The binder covers a stretch of exposed strands and adjoining loops, bordered by a helix, on a PqqD family peptide modification chaperone from a Candidatus Aenigmatarchaeota archaeon. The sequence used may be a single domain of that protein.

Target: MLENKKPLLAKNLKIIEYVGILYATFDGERIWEIDRGTYAVMRMCDGKKTVKEIAKEIAEKIDSTVEDVLPTLERILTDLEKHKFITFL

Starting nanobody: EVQLVESGGGLVQPGGSLRLSCTASGMDITTSQVGWYRQAPGNQRELAATILRDGSLYYADSVKGRFTISRDKNTVYLQMNSLKPEDTAVYYCHLIARLSRYEHELYWGQGTQVTVSS

The predicted pose of the binder on its target:
């Protein structure tokens, strides 16, 4: 299942900011708008933590449970993988 | 493909004025984020003025009251009044053109030199 996989941020992905809006990009020309919550998740995608472990860290920070965090986290990671911003190991 | 063509830079005395133009060939920029960044020698590139996607205007504190950004269908302008030596920099046109809800294309001009000196 996805929760046991280890998401890894693409090594050539860059994060840039213009007037308070964050963008992800590979080439600096085609840029993809991202929100701050998605950025926080991306920073945790080190290829070492499982999705479940990431959910646990988020849950502890926001005083919630893994059960409550995991569905939203999995949706975010699936979207990131669709755009090739992460891979699952 | 969009091309940005800048003009209007030059040498001017303190207290003088310049008007920068940047034309986005073949593109209507009225719903884009478009503006001007500048880079002085030895410094990082910094925002000077921009028009946001919703049409609102943003100015850096260092230029507020002296610079005025405006645009028409395909050209963005920067009217620079009461110029000071610290305004000396290369000025870059900056365009974020929306392709879809989340996807955009970023364009930079080649830069135009503004020099404020006695």

All structures, and all judgments of whether binding rises, falls or holds, come from computation rather than measurement. Residues are numbered sequentially along each chain, without an antibody numbering scheme.

In the starting model, the binder's CDR3 runs alongside target residues Glu29 to Glu33, pairing with their backbone. Framework, CDR2 and CDR3 side chains gather around target Tyr18 and Val19. Each trial makes replacements in the baseline, the best design at that point.

If I96E+H104N is introduced, the predicted result is severely impaired binding. In the baseline, CDR3 residues Ile96 and His104 both lie against target Tyr23 and Ile31, and Ile96 also reaches Tyr18. The variant has no reliable pose, so its contacts are unknown, but placing a carboxylate and a small amide on this hydrophobic patch is plausibly costly.

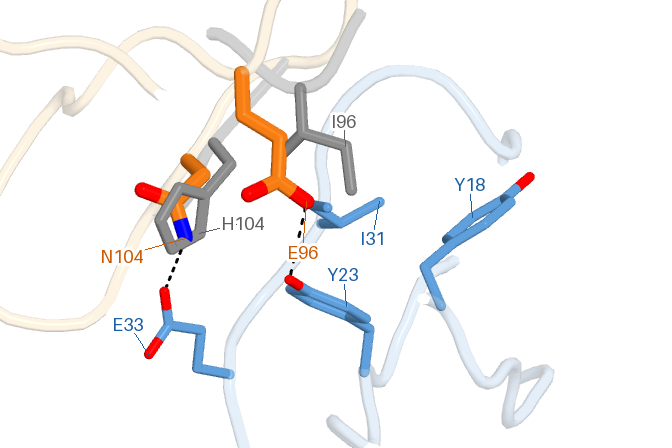
I96E and H104N beside target Tyr18, Tyr23, Ile31 and Glu33, with old side chains gray, new ones orange and target residues blue. Here and below, any dashes link polar atoms that lie close in one sampled model; a bond that most other predictions lack is treated as absent in the text.

The second trial, I96L+L99P+R101F+L106Q in CDR3, is classified by prediction as strongly affinity-reducing. Leu96 keeps target Ile31 but loses Tyr18 and Tyr23, Pro99 gives up target Arg30, and Phe101 remains peripheral. Gln106 adds hydrogen bonds to target Tyr18 and the Gly28 backbone, which apparently cannot offset the lost packing or a possible distortion of the loop by proline.

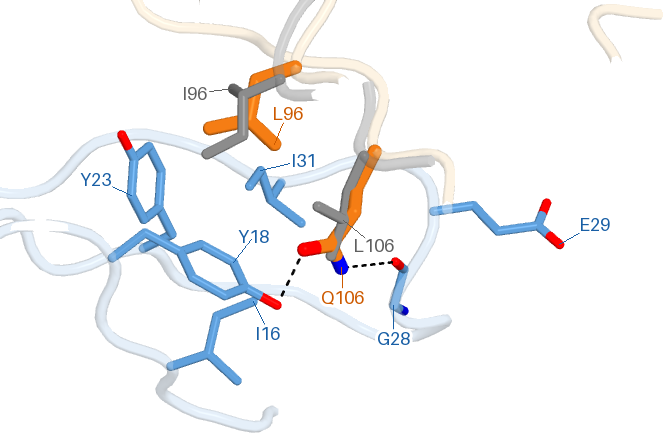
L106Q and I96L with target Tyr18, Tyr23, Gly28, Glu29 and Ile31.

Swapping in L99S+Y102G gives a much weaker predicted binder. Baseline Leu99 rests on target Arg30, while Tyr102 covers target Trp32 and pairs with the Glu33 backbone. No dependable pose emerges. Removing both large side chains and adding a flexible glycine may leave CDR3 poorly organized.

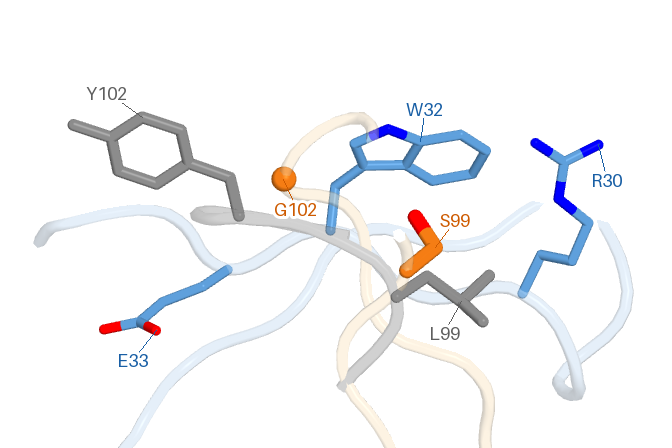
Y102G and L99S near target Arg30, Trp32 and Glu33.

When the binder acquires R53S+R101K+Y102V+E105K, the complex is expected to be less stable. Ser53 in CDR2 loses the salt bridge to target Glu33, Lys105 loses the one to target Arg30, and Lys101 makes no lasting contact. Val102 preserves backbone pairing but leaves target Trp32. Neighboring contacts weaken too, suggesting a cumulative loss along the strand.

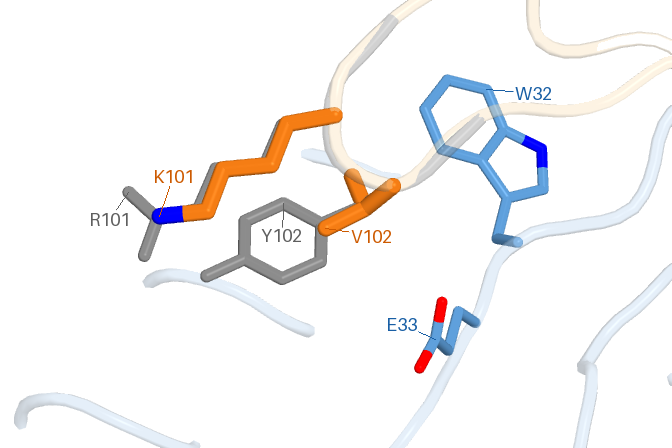
Y102V and R101K near target Trp32 and Glu33.

Relative to the baseline, I96F+H104E sharply lowers predicted affinity. Phe96 touches the same target residues as isoleucine. Glu104 retains its hold on target Ile31 but loses Tyr23 and the hydrogen bond to Glu33. Repulsion between the two glutamates is a likely contributor, although the bulk of Phe96 could also matter.

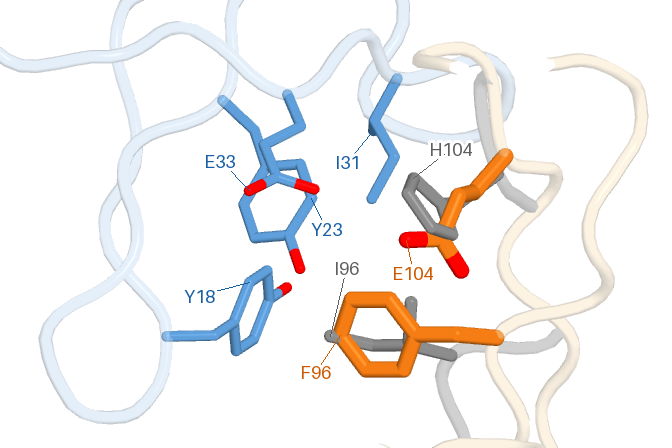
H104E and I96F against target Tyr18, Tyr23, Ile31 and Glu33.

With Q33D+Y102R, the computed verdict is improved binding, and this variant becomes the baseline. Arg102 keeps the backbone bond to target Glu33 and trades packing on Trp32 for a salt bridge to Asp79, an acidic helix residue within reach of its long side chain. In CDR1, Asp33 settles against target Tyr18, which glutamine only grazed. Binder Leu47 and Thr50 also engage that ring, Thr50 with a hydrogen bond, while Leu106 leaves it and the Arg53 salt bridge disappears. Either replacement could account for the gain.

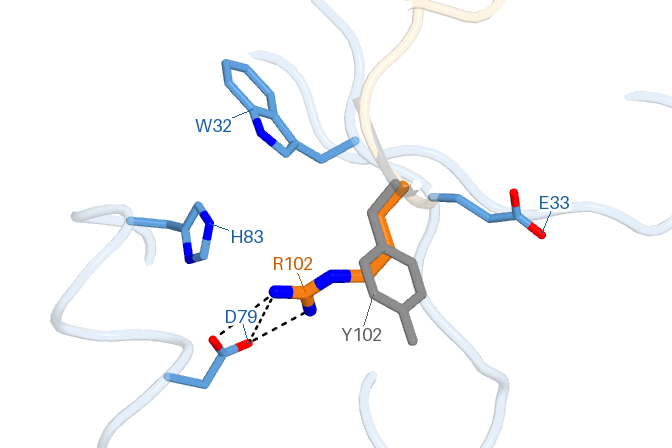
Y102R with target Trp32, Glu33, Asp79 and His83.

The prediction for T50Y+L52I+I96L+L99Y places it in the strongly affinity-reducing class. In CDR2, Tyr50 contacts target Val19 instead of hydrogen-bonding to Tyr18, and Ile52 stays on Val19. Leu96 shifts from target Tyr18 to Tyr23, while Tyr99 remains on Arg30. Binder Asp33 and Leu47 also release Tyr18, so the larger residue at position 50 may disrupt the fit around this ring.

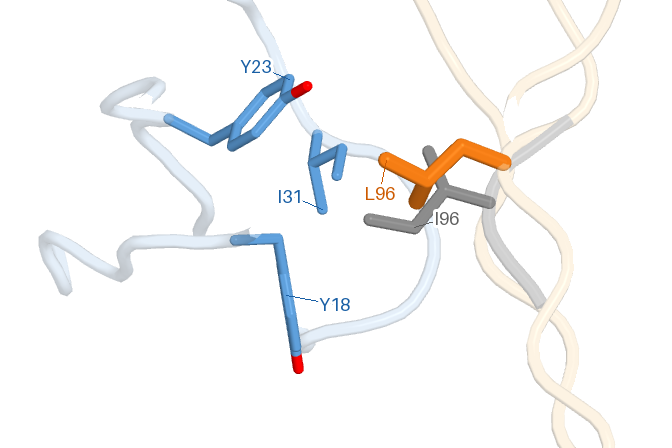
I96L among target Tyr18, Tyr23 and Ile31.

Substituting E103G+H104S yields a binder expected to be weaker. Gly103 has no side chain to form the salt bridge with target Arg30 or to cover Trp32. Ser104 still pairs with target Ile31 but no longer reaches Tyr23 or Glu33. Backbone pairing seems insufficient without these side chains.

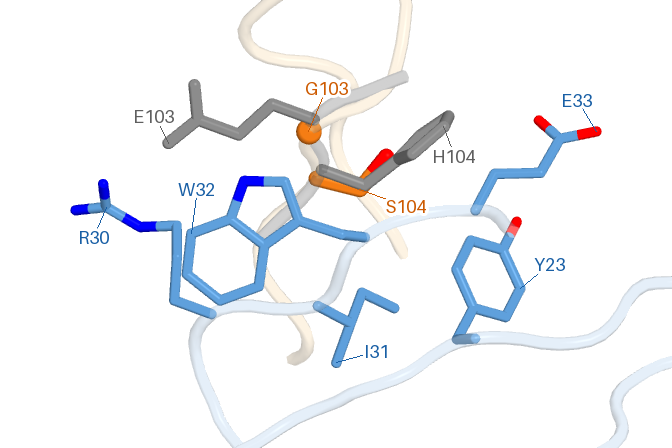
H104S and E103G along target Tyr23, Arg30, Ile31, Trp32 and Glu33.

Once the binder carries H94D+E105W, the modelled complex is far less stable. Asp94, at the base of CDR3, retains histidine's hydrogen bond and packing with target Tyr18, but binder Leu47 and Thr50 lose their packing there. Trp105 exchanges a salt bridge with target Arg30 for packing on Glu29 and Arg30. A partly buried charge beside Tyr18 may be responsible, though the replacements are not separated.

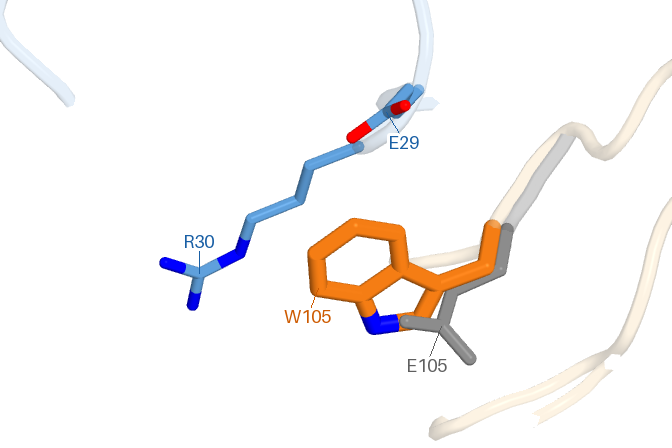
E105W beside target Glu29 and Arg30.

Against the baseline, S100G+H104Y+E105R+L106Q raises predicted affinity, and all four replacements are carried forward. Tyr104 preserves histidine's contacts with target Tyr23, Ile31 and Glu33, offering a larger ring that can still donate a hydrogen bond. Arg105 forms a salt bridge with target Glu29 in place of the one to Arg30, which binder Glu103 still engages. Gln106 adds a bond to the target Gly28 backbone and packs against Ile31, while position 100 stays off the interface. These features appear to outweigh some lost packing on Arg30 and the hydrogen bond from binder His94 to Tyr18. No single replacement can be credited, and L106Q also appears in the much weaker variant of the second trial.

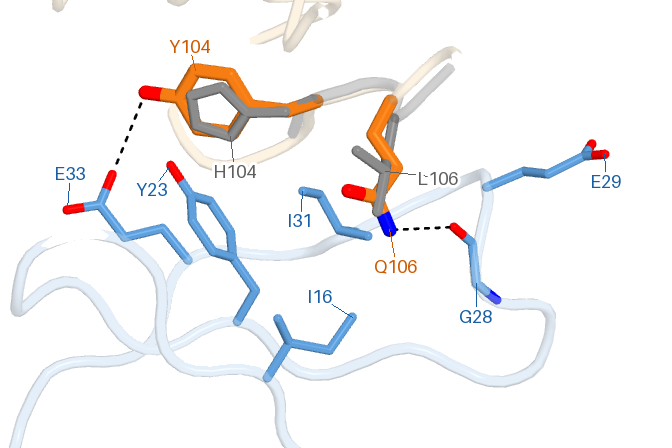
H104Y and L106Q with target Tyr23, Gly28, Glu29, Ile31 and Glu33.

If T30S+S32Q is introduced, binding is predicted to be essentially unchanged, and the baseline stands. Neither CDR1 position makes a persistent contact before or after, which probably explains the tolerance.

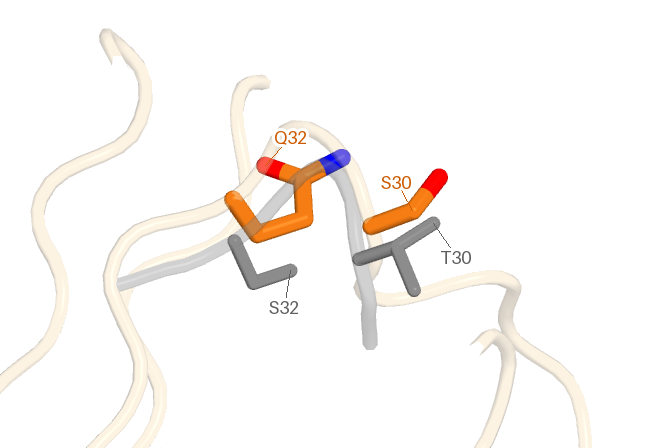
T30S and S32Q, with no target residue close enough to be drawn.

The variant T30S+G55S is computed to be affinity-neutral and is not adopted. Position 55 in CDR2, like position 30, stays clear of the target, and adding a small side chain has no evident cost.

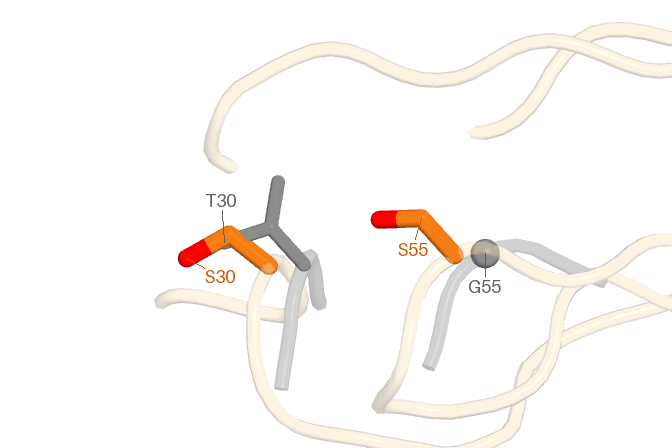
T30S and G55S, with no target residue near enough to show.

Swap in D33L+V34T, both in CDR1, and the design is expected to bind about as well as the baseline, which is retained. Leu33 contacts target Val19 instead of Tyr18, and Thr34 makes no stable contact. Binder Tyr37, Leu47 and Thr50 lose interactions with Tyr18, but Gln106 gains them and Thr50 reaches Val19. This region seems to allow more than one arrangement, and the binder's Asp33 is not essential.

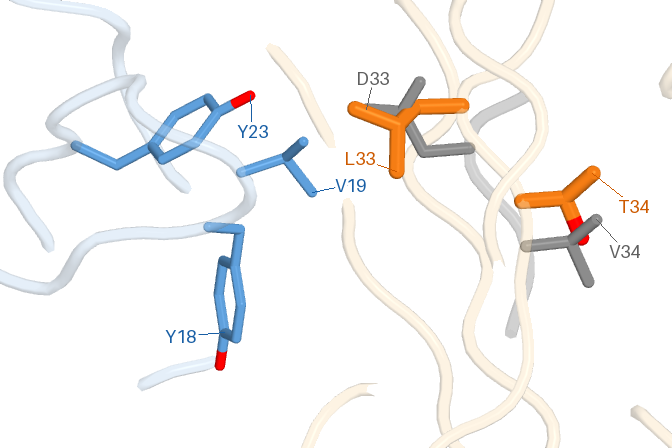
D33L and V34T near target Tyr18, Val19 and Tyr23.

With E103Q+Y104I in the binder, the complex is predicted to be much less stable. Uncharged Gln103 loses both target Arg30 and Trp32. Ile104 keeps Tyr23 and Ile31 but has no side-chain donor for target Glu33, and binder Arg102 loses its backbone bond to that residue. Despite a new salt bridge from binder Arg98 to Glu33, hydrophobic packing appears unable to replace these polar links.

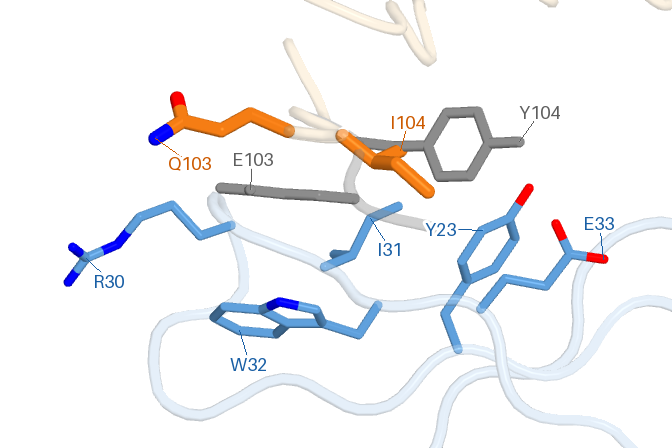
Y104I and E103Q with target Tyr23, Arg30, Ile31, Trp32 and Glu33.

Compared with the baseline, L52N+I96V+L99N+R102S lowers computed affinity. Ser102 keeps its backbone pairing but loses the salt bridge to target Asp79. Asn52 and Val96 both leave target Tyr18, as do binder Asp33, Tyr37 and Leu47, while Asn99 gives up only a marginal contact. The missing charge pair and the thinner packing probably both contribute.

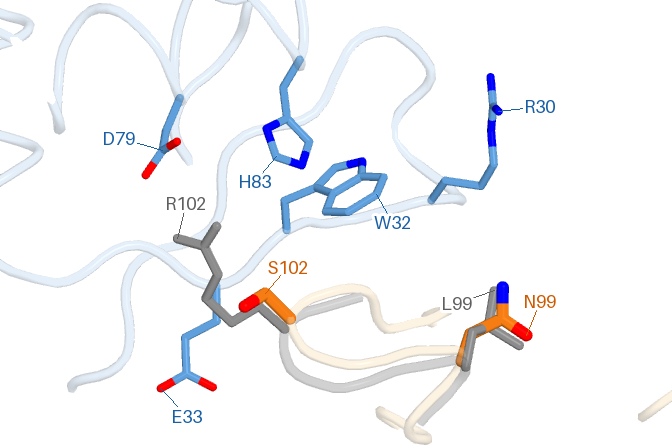
R102S and L99N near target Arg30, Trp32, Glu33 and Asp79.

Introducing H94F+E103N brings a large predicted impairment. Phe94 still lies against target Tyr18, although framework Tyr37 no longer does. Asn103 retains target Trp32 but loses the salt bridge to Arg30. Every variant lacking Glu103 fares worse, which points to this charge pair, though each also carries another replacement.

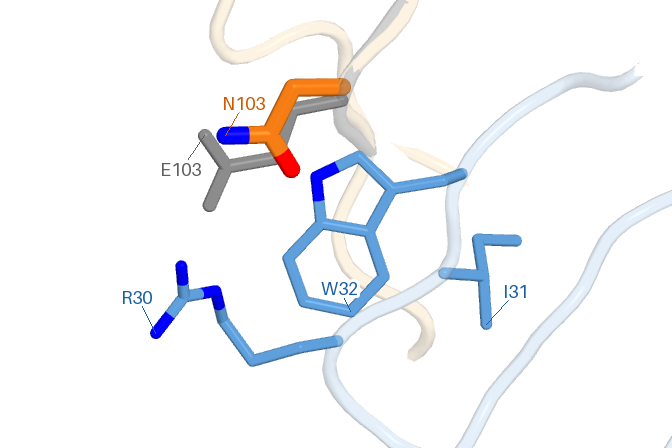
E103N beside target Arg30, Ile31 and Trp32.

The combination T30S+R105Y is classed as neutral for predicted affinity, leaving the baseline in place. Ser30 again makes no contact. Tyr105 replaces the salt bridge to target Glu29 with a hydrogen bond and packs on Glu29 and Arg30. Since T30S also occurs in two other neutral variants, position 105 apparently does not need a positive charge.

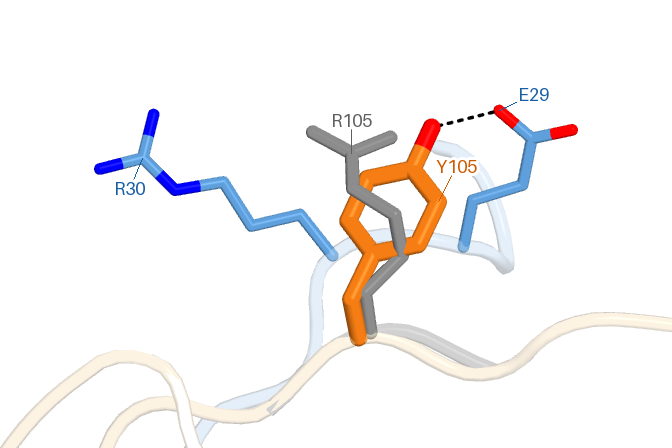
R105Y against target Glu29 and Arg30.

Swapping in I96V+Y104E+R105D+Q106N leaves a far weaker binder by prediction. No trustworthy pose is obtained, so the explanation rests on baseline geometry. Glu104 and Asp105 would face the like charges of target Glu33 and Glu29, while the shorter Val96 and Asn106 might fall short of target Tyr18 and Gly28.

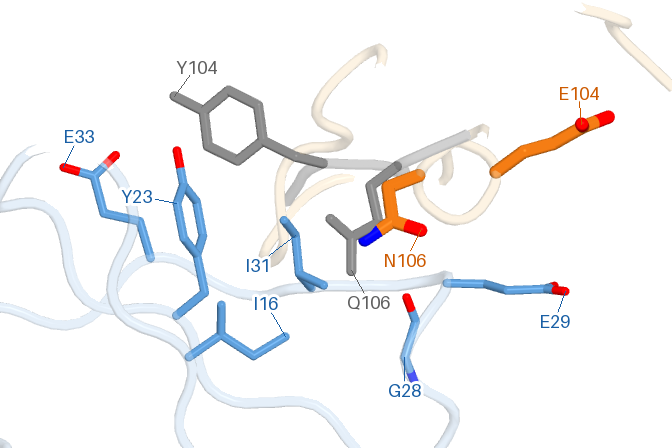
Q106N and Y104E laid onto the baseline pose, with target Tyr23, Gly28, Glu29, Ile31 and Glu33.

The best design overall comes from the tenth trial and carries Q33D+S100G+Y102R+H104Y+E105R+L106Q. It is predicted to bind far better than the starting nanobody, with a confidently modelled interface.

Final nanobody: EVQLVESGGGLVQPGGSLRLSCTASGMDITTSDVGWYRQAPGNQRELAATILRDGSLYYADSVKGRFTISRDKNTVYLQMNSLKPEDTAVYYCHLIARLGRREYRQYWGQGTQVTVSS

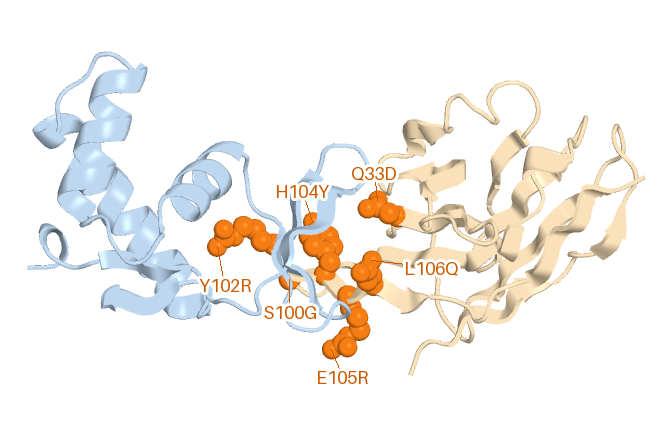
The final complex, with the target pale blue, the binder pale orange and side chains that differ from the start as orange spheres.

For this target, the predictions favor a CDR3 whose backbone at positions 102, 104 and 106 pairs with target Glu33, Ile31 and Glu29. Its side chains should complement the surface: arginine at 102 for target Asp79, glutamate at 103 for Arg30, and a hydrogen-bonding ring at 104, preferably tyrosine, to cover Tyr23 and Ile31 while reaching Glu33. Position 105 accepts arginine or tyrosine facing target Glu29, and glutamine at 106 can reach the Gly28 backbone.

The other anchor is target Tyr18 with neighboring Val19, enclosed by binder Asp33, Tyr37, Leu47, Thr50, Leu52, Tyr58, His94 and Ile96. The predictions favor keeping His94 and Ile96, since every variant altering them scores below its baseline, while binder positions 30, 32, 33, 34 and 55 tolerate the alternatives examined. They argue against acidic residues at 94, 96 or 104, bulk at 50, small side chains at 102 or 104, and loss of the charge at 103. Because the replacements come in combinations, these single-position preferences remain inferences.